# Editing a nanobody against a Vibrionaceae ParE-like toxin domain

The starting design is a 123-residue nanobody that sits with CDR2, CDR3 and a short framework stretch against a ParE-like toxin domain-containing protein from Vibrionaceae. All structures and binding effects described here are computed, not measured.

Target sequence: MGKHLSIKIGNLPRTFKKSLSGMPPEIAKKARNITQQIASGTPTGEFEAKRLTINRKVLSFKIGSRYRMLMAETPNGIEPWMCCSHEDYNKIYMRISTS

Starting design: DVQLVESGGGLVQPGGSLRLSCAASGFTFSIESVGWFRQAPGKEREFIGAIRWNGGITFYAISEKGRFTISRDNSKNTLYLQMNSLRPEDTAVYYCAKGDDPPSDDPSDVDYWGQGTLVTVSS

Folding the sequences together gives this model.
């Protein structure tokens, strides 16, 4: 899975940046590190990314046992979307349309 | 200049349905994320949902999922909101919005707002 991010790290989506400011620093650092590695060409499979069953254009990454990061796939690659707790992930999951 | 012009608002009975349209101009509609917010009297604007330019990802407020459907027609530069099972609590001014991609439910992330269309749900 050799997909590249569709944006440069310096221009991350506002939603993603806001979500990181609400995370423990170690979780935010791990999320940024994964994002940087993917942007540099590391396949998403190296991080055991899973496509959501309800919408395969959304990828979920486990970060530790209690957090997730979501990325959204576009024709030009993938973009980071948000980082959230596992509890918040369940609510966010219900907000995403099926496809 | 970016313009978003909503239409289709009006008076509807509880339990009824209504489809809103948003005509977009002044930007490349086919590559942007667009969405809907609403504002009831005396309340802050609240998110309804947004749809990405590439299709396939629509993100809803959890309270509205199942009753409301957002769609877009890129050939007509038009965003739609189909509202079903309307309730008096849905009475509000409905706004089209162009904002962040991937979508955000925060009004502070909206770059451009339409002028709004009023929906009144009352018997």
């Amino acid at each position: 899975m050799g997909k590249h991010l569709s944006i440069k790290i310096g221009n991350l989506p506002r939603t993603f940046k806001k979500s990181l400011s609400g995370m423990p620093p170690e979780i935010a650092k791990k999320a940024r590190n994964i994002t940087q590695q993917i942007a540099s060409g590391t396949p998403t499979g190296e991080f055991e990314a899973k496509r959501l069953t309800i919408n395969r254009k959304v990828l979920s990454f486990k970060i530790g046992s209690r957090y997730r990061m979501l990325m959204a796939e576009t024709p030009n690659g993938i973009e980071p979307w948000m980082c959230c707790s596992h509890e918040d992930y369940n609510k966010i999951y219900m907000r995403i349309s099926t496809s | 200049d970016v313009q978003l012009v909503e239409s289709g608002g009006g008076l509807v009975q509880p339990g009824g349905s209504l489809r809103l349209s948003c005509a977009a101009s002044g930007f490349t509609f086919s590559i942007e994320s667009v969405g809907w917010f609403r504002q009831a009297p005396g309340k802050e604007r609240e998110f309804i949902g947004a749809i990405r330019w590439n299709g396939g990802i629509t993100f809803y407020a959890i309270s509205e999922k199942g009753r409301f459907t957002i769609s877009r027609d890129n050939s007509k530069n038009t965003l739609y909101l189909q509202m079903n099972s309307l309730r008096p609590e849905d009475t509000a001014v409905y706004y089209c919005a162009k904002g962040d991609d991937p979508p955000s439910d925060d009004p502070s992330d909206v770059d451009y707002w339409g002028q709004g269309t009023l929906v009144t749900v009352s018997s």

Numbering is sequential along each chain and follows no antibody scheme. Binder I57, F59 and P102 surround target W81, while binder T58 and Y60 form backbone hydrogen bonds with target S97 and R95. Aspartates in CDR3 form salt bridges with target R14, K18 and R95. Each round edits the best binder so far, called the reference, and is compared with it.

## Round 1: G56N/P103Q/D105I

G56N/P103Q/D105I is predicted to destabilize the complex severely. The original residues provide backbone hydrogen bonds to target N55 and W81 and a salt bridge with target R95. The variant cannot be placed reliably, so the damage cannot be traced to one edit.

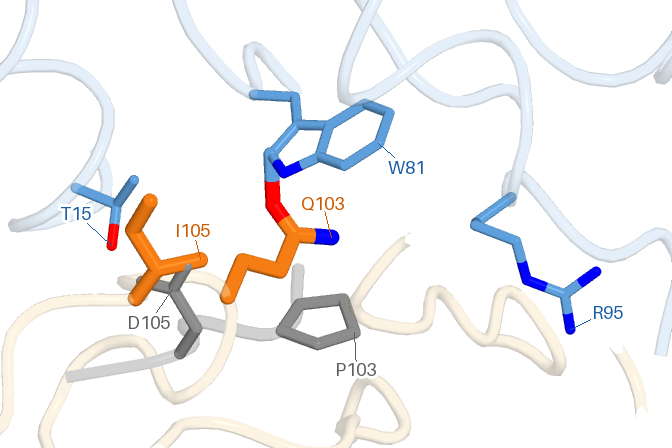
P103Q and D105I near target T15, W81 and R95, with old side chains gray, new ones orange and target residues blue. Throughout, dashed lines are the polar contacts of just the one model drawn; a bond that most other predictions lack is treated as absent in the text.

## Round 2: N54I

N54I is favored by the calculation and becomes the reference. Asparagine at this CDR2 position only grazes the target, whereas isoleucine rests against target P75. A nonpolar side chain plausibly suits the proline ring better. Elsewhere, binder S104 gains a hydrogen bond to target T15, while binder W53 leaves P75 and binder G56 loses its bond to target N55.

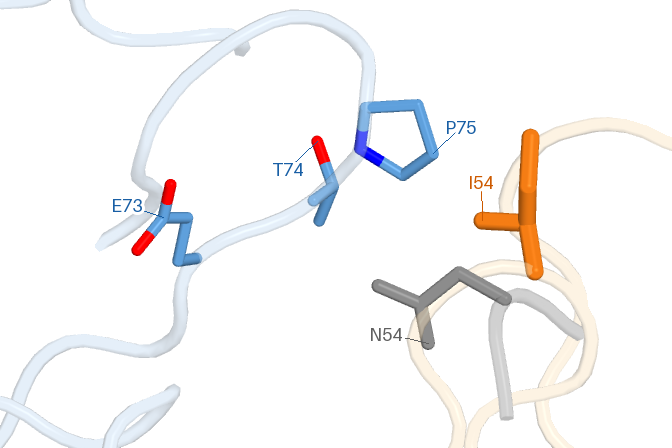
N54I beside target E73, T74 and P75.

## Round 3: G56A/S104I/S108T

G56A/S104I/S108T underperforms badly in silico. In the reference, binder G56 skims target K57, and the two CDR3 serines hydrogen-bond to target T15 and K18. Isoleucine lacks the hydroxyl of S104, but with no dependable pose the cause stays open.

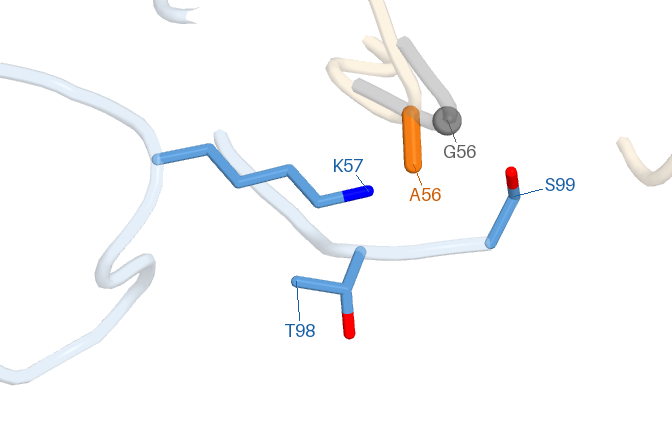
G56A with target K57, T98 and S99.

## Round 4: I57L/T58K/S104T

The predicted effect of I57L/T58K/S104T is strongly negative. Binder I57 normally nestles among target K57, V58, A72 and W81, while binder T58 and S104 bond to target S97 and T15. The model finds no convincing arrangement for the variant, leaving the three edits unresolved.

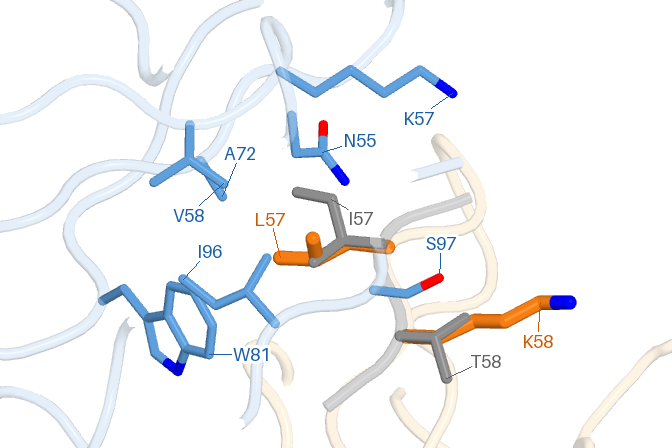
I57L and T58K among target K57, V58, A72, W81 and S97.

## Round 5: G55D/S104T/S108D

G55D/S104T/S108D is far less likely to bind, by the model. The replaced residues hydrogen-bond to target K57, T15 and K18, respectively. Although both new aspartates take positions near target lysines, no trustworthy pose emerges, suggesting that nearby opposite charges are not enough.

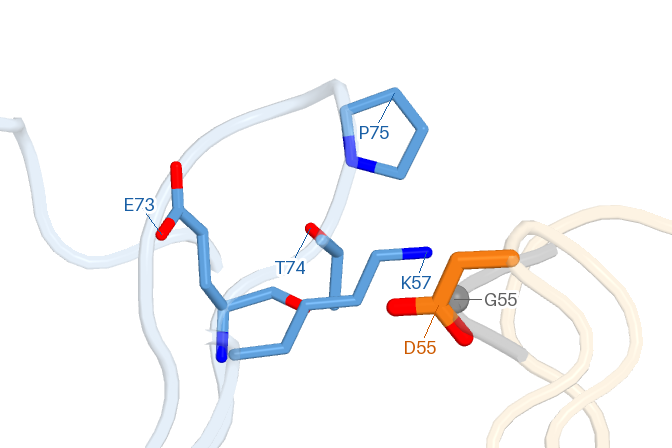
G55D laid onto the earlier design's pose, with target K57, E73, T74 and P75.

## Round 6: T58Q/D101P/S108N

T58Q/D101P/S108N is heavily disfavored by the calculation. Binder D101 lies against target P13 and R14 and forms a salt bridge with the latter, while binder T58 and S108 bond to target S97 and K18. Proline might distort CDR3, but the variant's placement is too uncertain to tell.

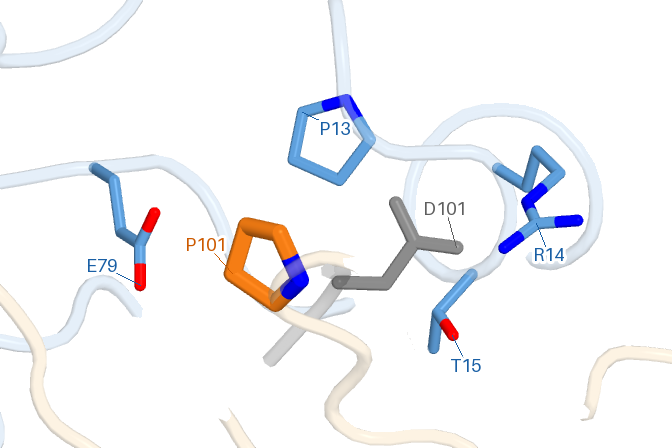
D101P superimposed on the earlier design's pose, with target P13, R14, T15 and E79.

## Round 7: F59Y

F59Y is predicted to destabilize the complex greatly. Binder F59 fits among target W81, I92, R95 and I96, and adding one hydroxyl leaves no reliable pose. This largely nonpolar pocket probably lacks either the room or a hydrogen-bond partner for that group.

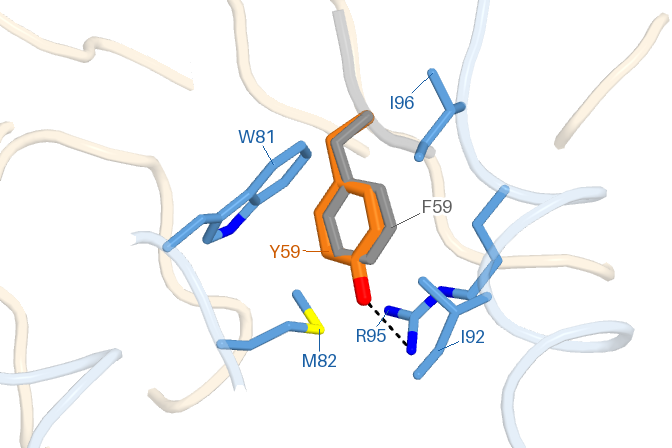
F59Y among target W81, M82, I92, R95 and I96.

## Round 8: I54S/G55Y/G99S

I54S/G55Y/G99S outperforms the reference by a wide margin in silico, and all three edits carry forward. Binder Y55 keeps glycine's backbone bond to target K57, adds packing against target A72 and T74, and hydrogen-bonds to target E79. Binder S54 gives up target P75, and binder S99 only brushes target R14.

Target T15 gains packing from binder D101 and D109 but loses its bond to binder S104. The tyrosine's ring and hydroxyl may suit its mixed nonpolar and acidic patch, though its contribution is not isolated.

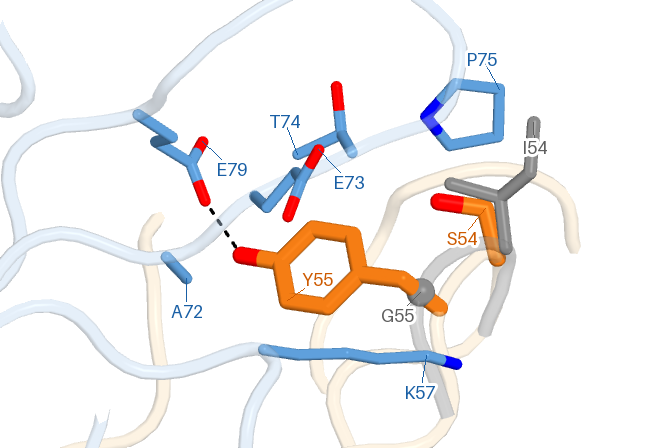
G55Y and I54S with target K57, A72, T74, P75 and E79.

## Round 9: F29S/R52F/Y55G

The predicted effect of F29S/R52F/Y55G is positive, making this variant the reference. Binder position 52 trades a salt bridge with target E79 for packing against target A72 and W81. Restoring G55 removes the tyrosine's contacts, and CDR1 position 29 makes no lasting contact in either form.

Binder S54 now meets target P75 and binder G56 regains target N55, while binder S108 loses its bond to target K18. Covering the nonpolar patch with phenylalanine may outweigh the losses, but the edits are only assessed together.

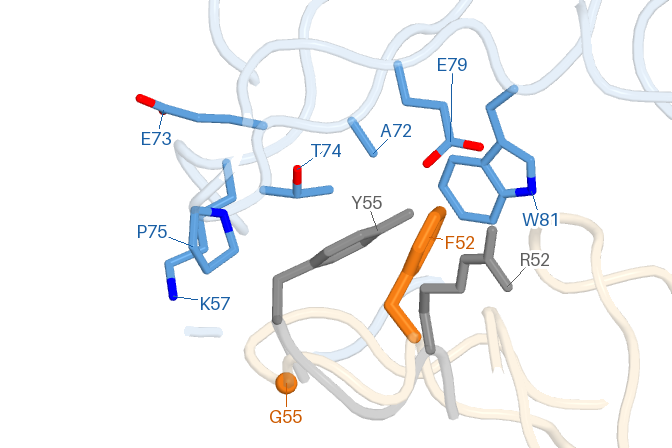
Y55G and R52F with target K57, A72, T74, E79 and W81.

## Round 10: F52I/D100E/D101F

By the model, F52I/D100E/D101F is much less likely to bind. It removes the ring lying against target A72 and W81 and a carboxylate paired with target R14, whereas binder D100 has little contact to lose. No credible pose is available to separate these effects.

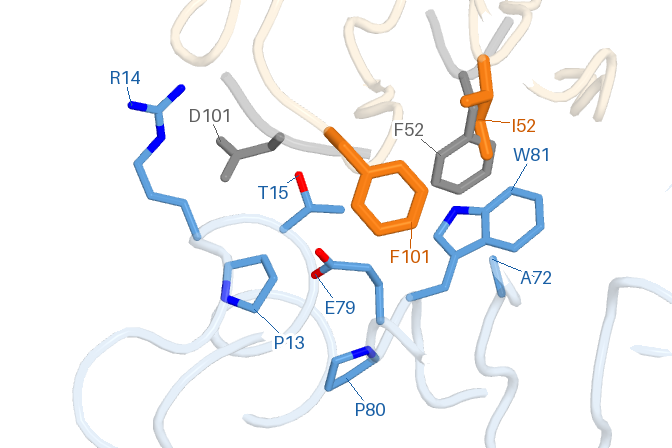
D101F and F52I with target P13, R14, T15, A72 and W81.

## Round 11: G56Y

G56Y has an essentially neutral predicted effect and is not kept. The backbone bond to target N55 disappears, and the tyrosine only skims target N55 and S97. In this reference, the position appears to accept bulk without profiting from it.

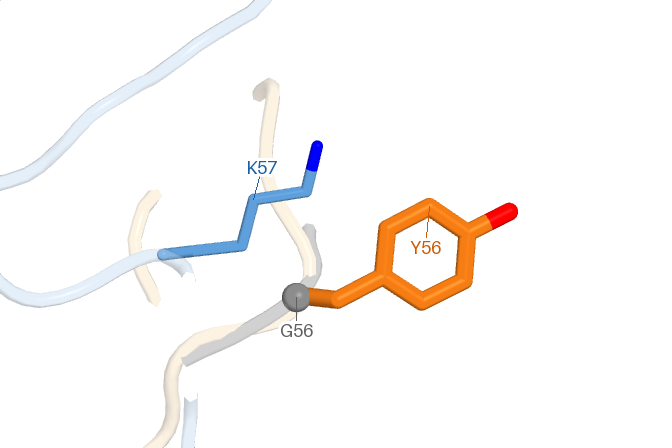
G56Y beside target K57.

## Round 12: P102S

P102S is disfavored by the calculation. The CDR3 proline presses against target P13, E79 and W81. Serine retains W81 and hydrogen-bonds to E79 but loses P13. Its new polar contact apparently cannot replace the packing, and perhaps the rigidity, of the proline ring.

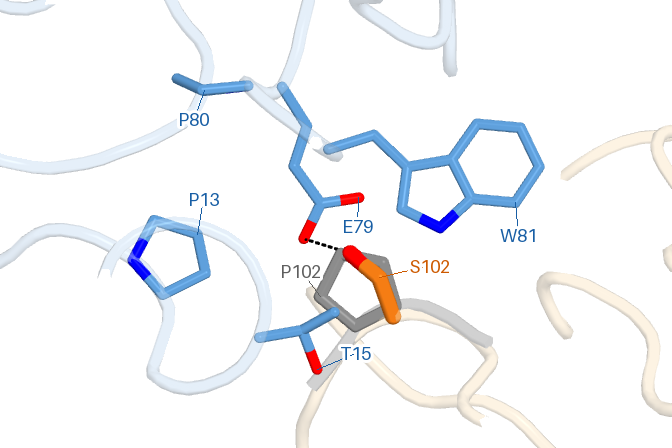
P102S with target P13, T15, E79, P80 and W81.

## Round 13: F52M/P102Y/D106Y

F52M/P102Y/D106Y underperforms in silico. Binder Y102 reaches further than proline, adding target T15, A72 and P80 and bonding to the backbone of target E79 and P80. However, binder M52 loses target A72, and Y106 forfeits the salt bridge with target K18. These losses may outweigh the additions, or proline itself may be missed.

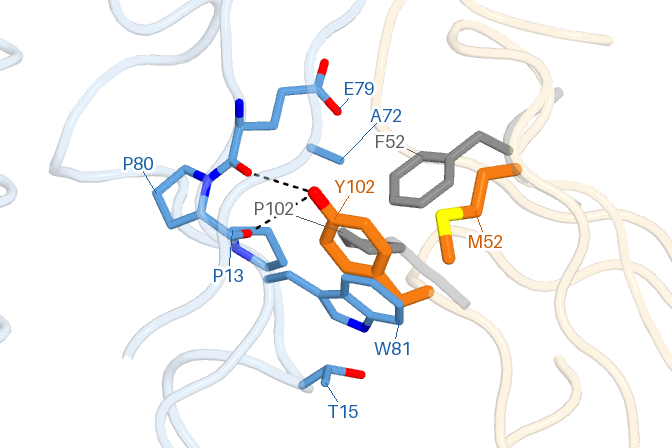
P102Y and F52M with target P13, T15, A72, E79, P80 and W81.

## Round 14: G56H/T58L/F59I

G56H/T58L/F59I is predicted to destabilize the complex. Binder H56 and L58 keep backbone bonds to target N55 and S97, and both reach the target's terminal S99. Binder I59 retains target W81 and R95 but loses I92 and I96. Contacts at the chain end may be poor compensation for a less filled pocket, although no edit is isolated.

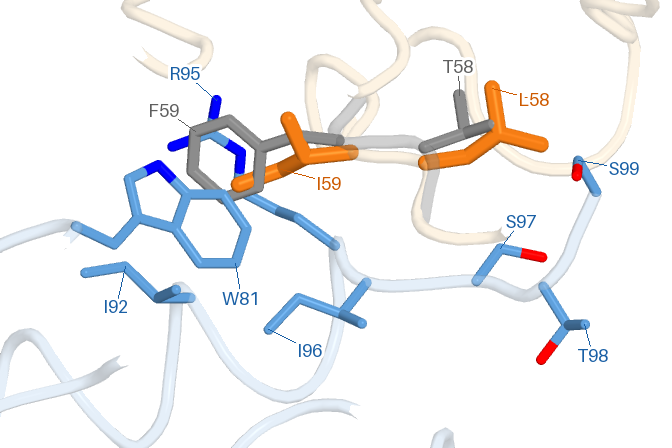
F59I and T58L with target W81, I92, R95, I96, S97 and S99.

## Round 15: T58D/P102G/S104H

The predicted effect of T58D/P102G/S104H is negative. Binder D58 adds a hydrogen bond to target S99 and binder H104 leans on target T15, but G102 scarcely reaches target E79 and W81. Loss of the proline is a plausible cause, consistent with P102S alone.

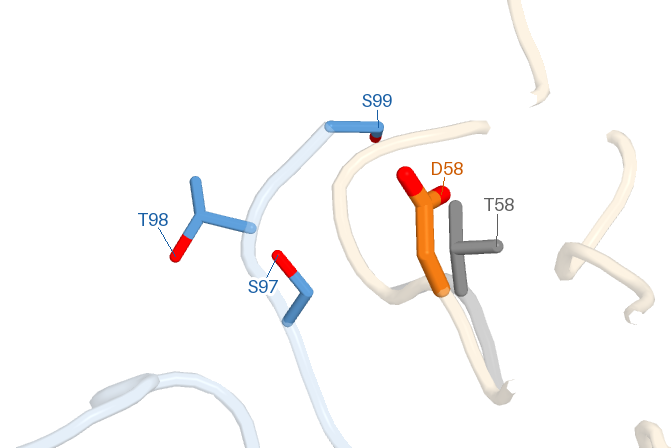
T58D beside target S97, T98 and S99.

## Round 16: S54R/D105A/S108D

S54R/D105A/S108D is strongly disfavored by the calculation. Binder R54 hardly meets target P75, A105 cannot form the salt bridge with target R95, and D108 loses a marginal contact with target K18. Binder G56 and T58 also each lose a hydrogen bond. The missing salt bridge may matter, but its share is unknown.

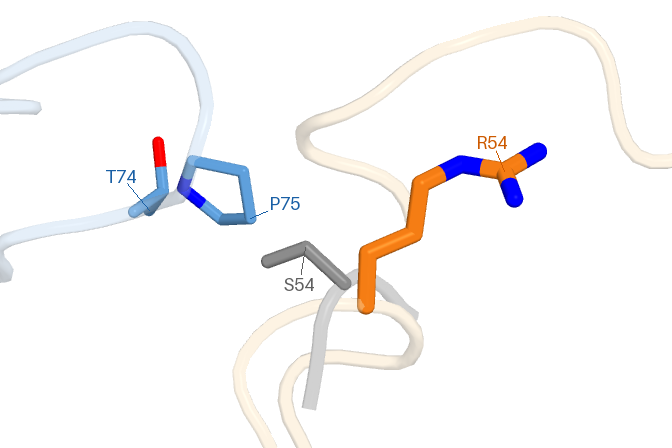
S54R beside target T74 and P75.

## Round 17: D101N

D101N performs on a par with the reference in silico and is not adopted. Asparagine loses the salt bridge with target R14 and the packing against target P13, but hydrogen-bonds to the backbone of both R14 and T15. The charge at this position therefore seems dispensable.

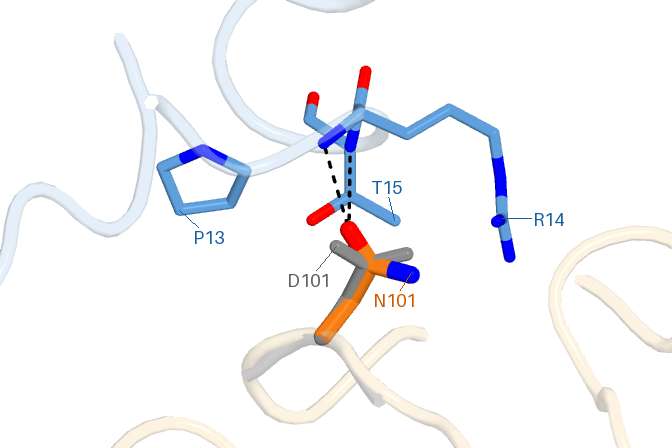
D101N with target P13, R14 and T15.

## Round 18: I57L/F59L/D101A

I57L/F59L/D101A leaves predicted stability about unchanged, so the reference stands. Both leucines stay against target W81, although L57 loses target K57 and L59 loses target I92 and I96. Binder A101 still touches target R14 and T15 without polar bonds. Binder S99 and D100 gain a hydrogen bond and a salt bridge, respectively, with target R14, which may compensate.

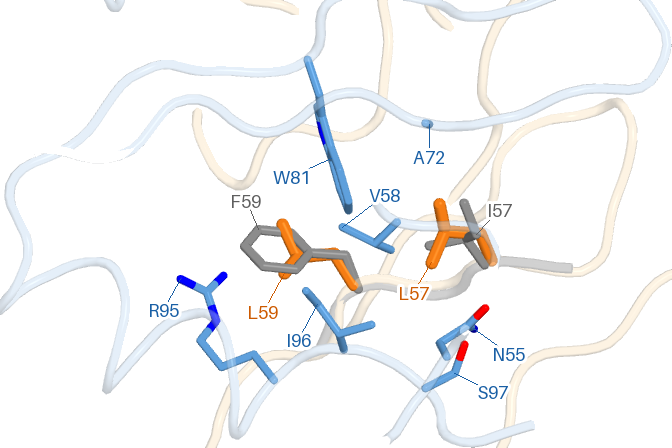
I57L and F59L with target V58, A72, W81, R95 and I96.

## Round 19: D100Q

D100Q is about as likely to bind as the reference, by the model, and is not retained. Both side chains make only glancing contact with target R14, which probably explains why removing the charge matters little.

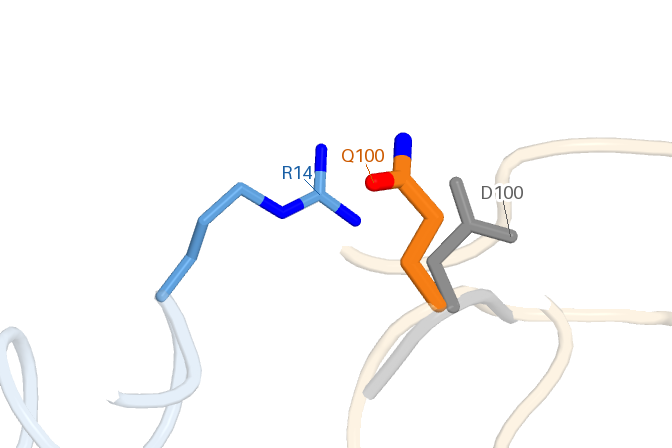
D100Q beside target R14.

## The final design and the target's preferences

The best design comes from round 9, and the calculation favors it greatly over the start. Its net edits are F29S/R52F/N54S/G99S, and its interface is predicted with confidence.

Final design: DVQLVESGGGLVQPGGSLRLSCAASGFTSSIESVGWFRQAPGKEREFIGAIFWSGGITFYAISEKGRFTISRDNSKNTLYLQMNSLRPEDTAVYYCAKSDDPPSDDPSDVDYWGQGTLVTVSS

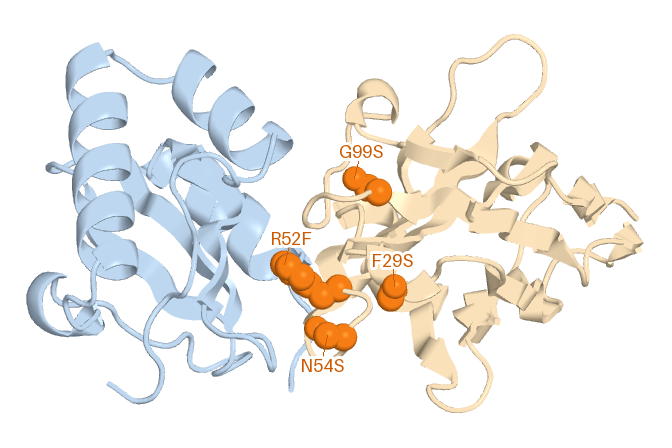
The whole final complex, with the target pale blue, the binder pale orange and side chains that differ from the start as orange spheres.

The predictions favor a nonpolar cluster around target W81, built from binder F52, I57, F59, P102 and P103. Single edits give the clearest evidence at positions 59 and 102, where phenylalanine is preferred to tyrosine and proline to serine. Leucines at 57 and 59 are tolerated in one combination, whereas every variant lacking P102 underperforms.

Around this core, the favored design pairs the backbone of binder T58 and Y60 with target S97 and R95. It also meets the target's basic residues with aspartates: binder D105 at R95, D106 and D109 at K18, and D111 at R14. Binder positions 100 and 101 each accept a neutral amide, and position 56 accepts tyrosine without gain.

The predictions argue against a hydroxyl on the ring at binder position 59 and against replacing P102. More tentatively, because the evidence comes from combined edits, they also disfavor proline or an aromatic ring at 101 and the removal of the acids at 105 and 106.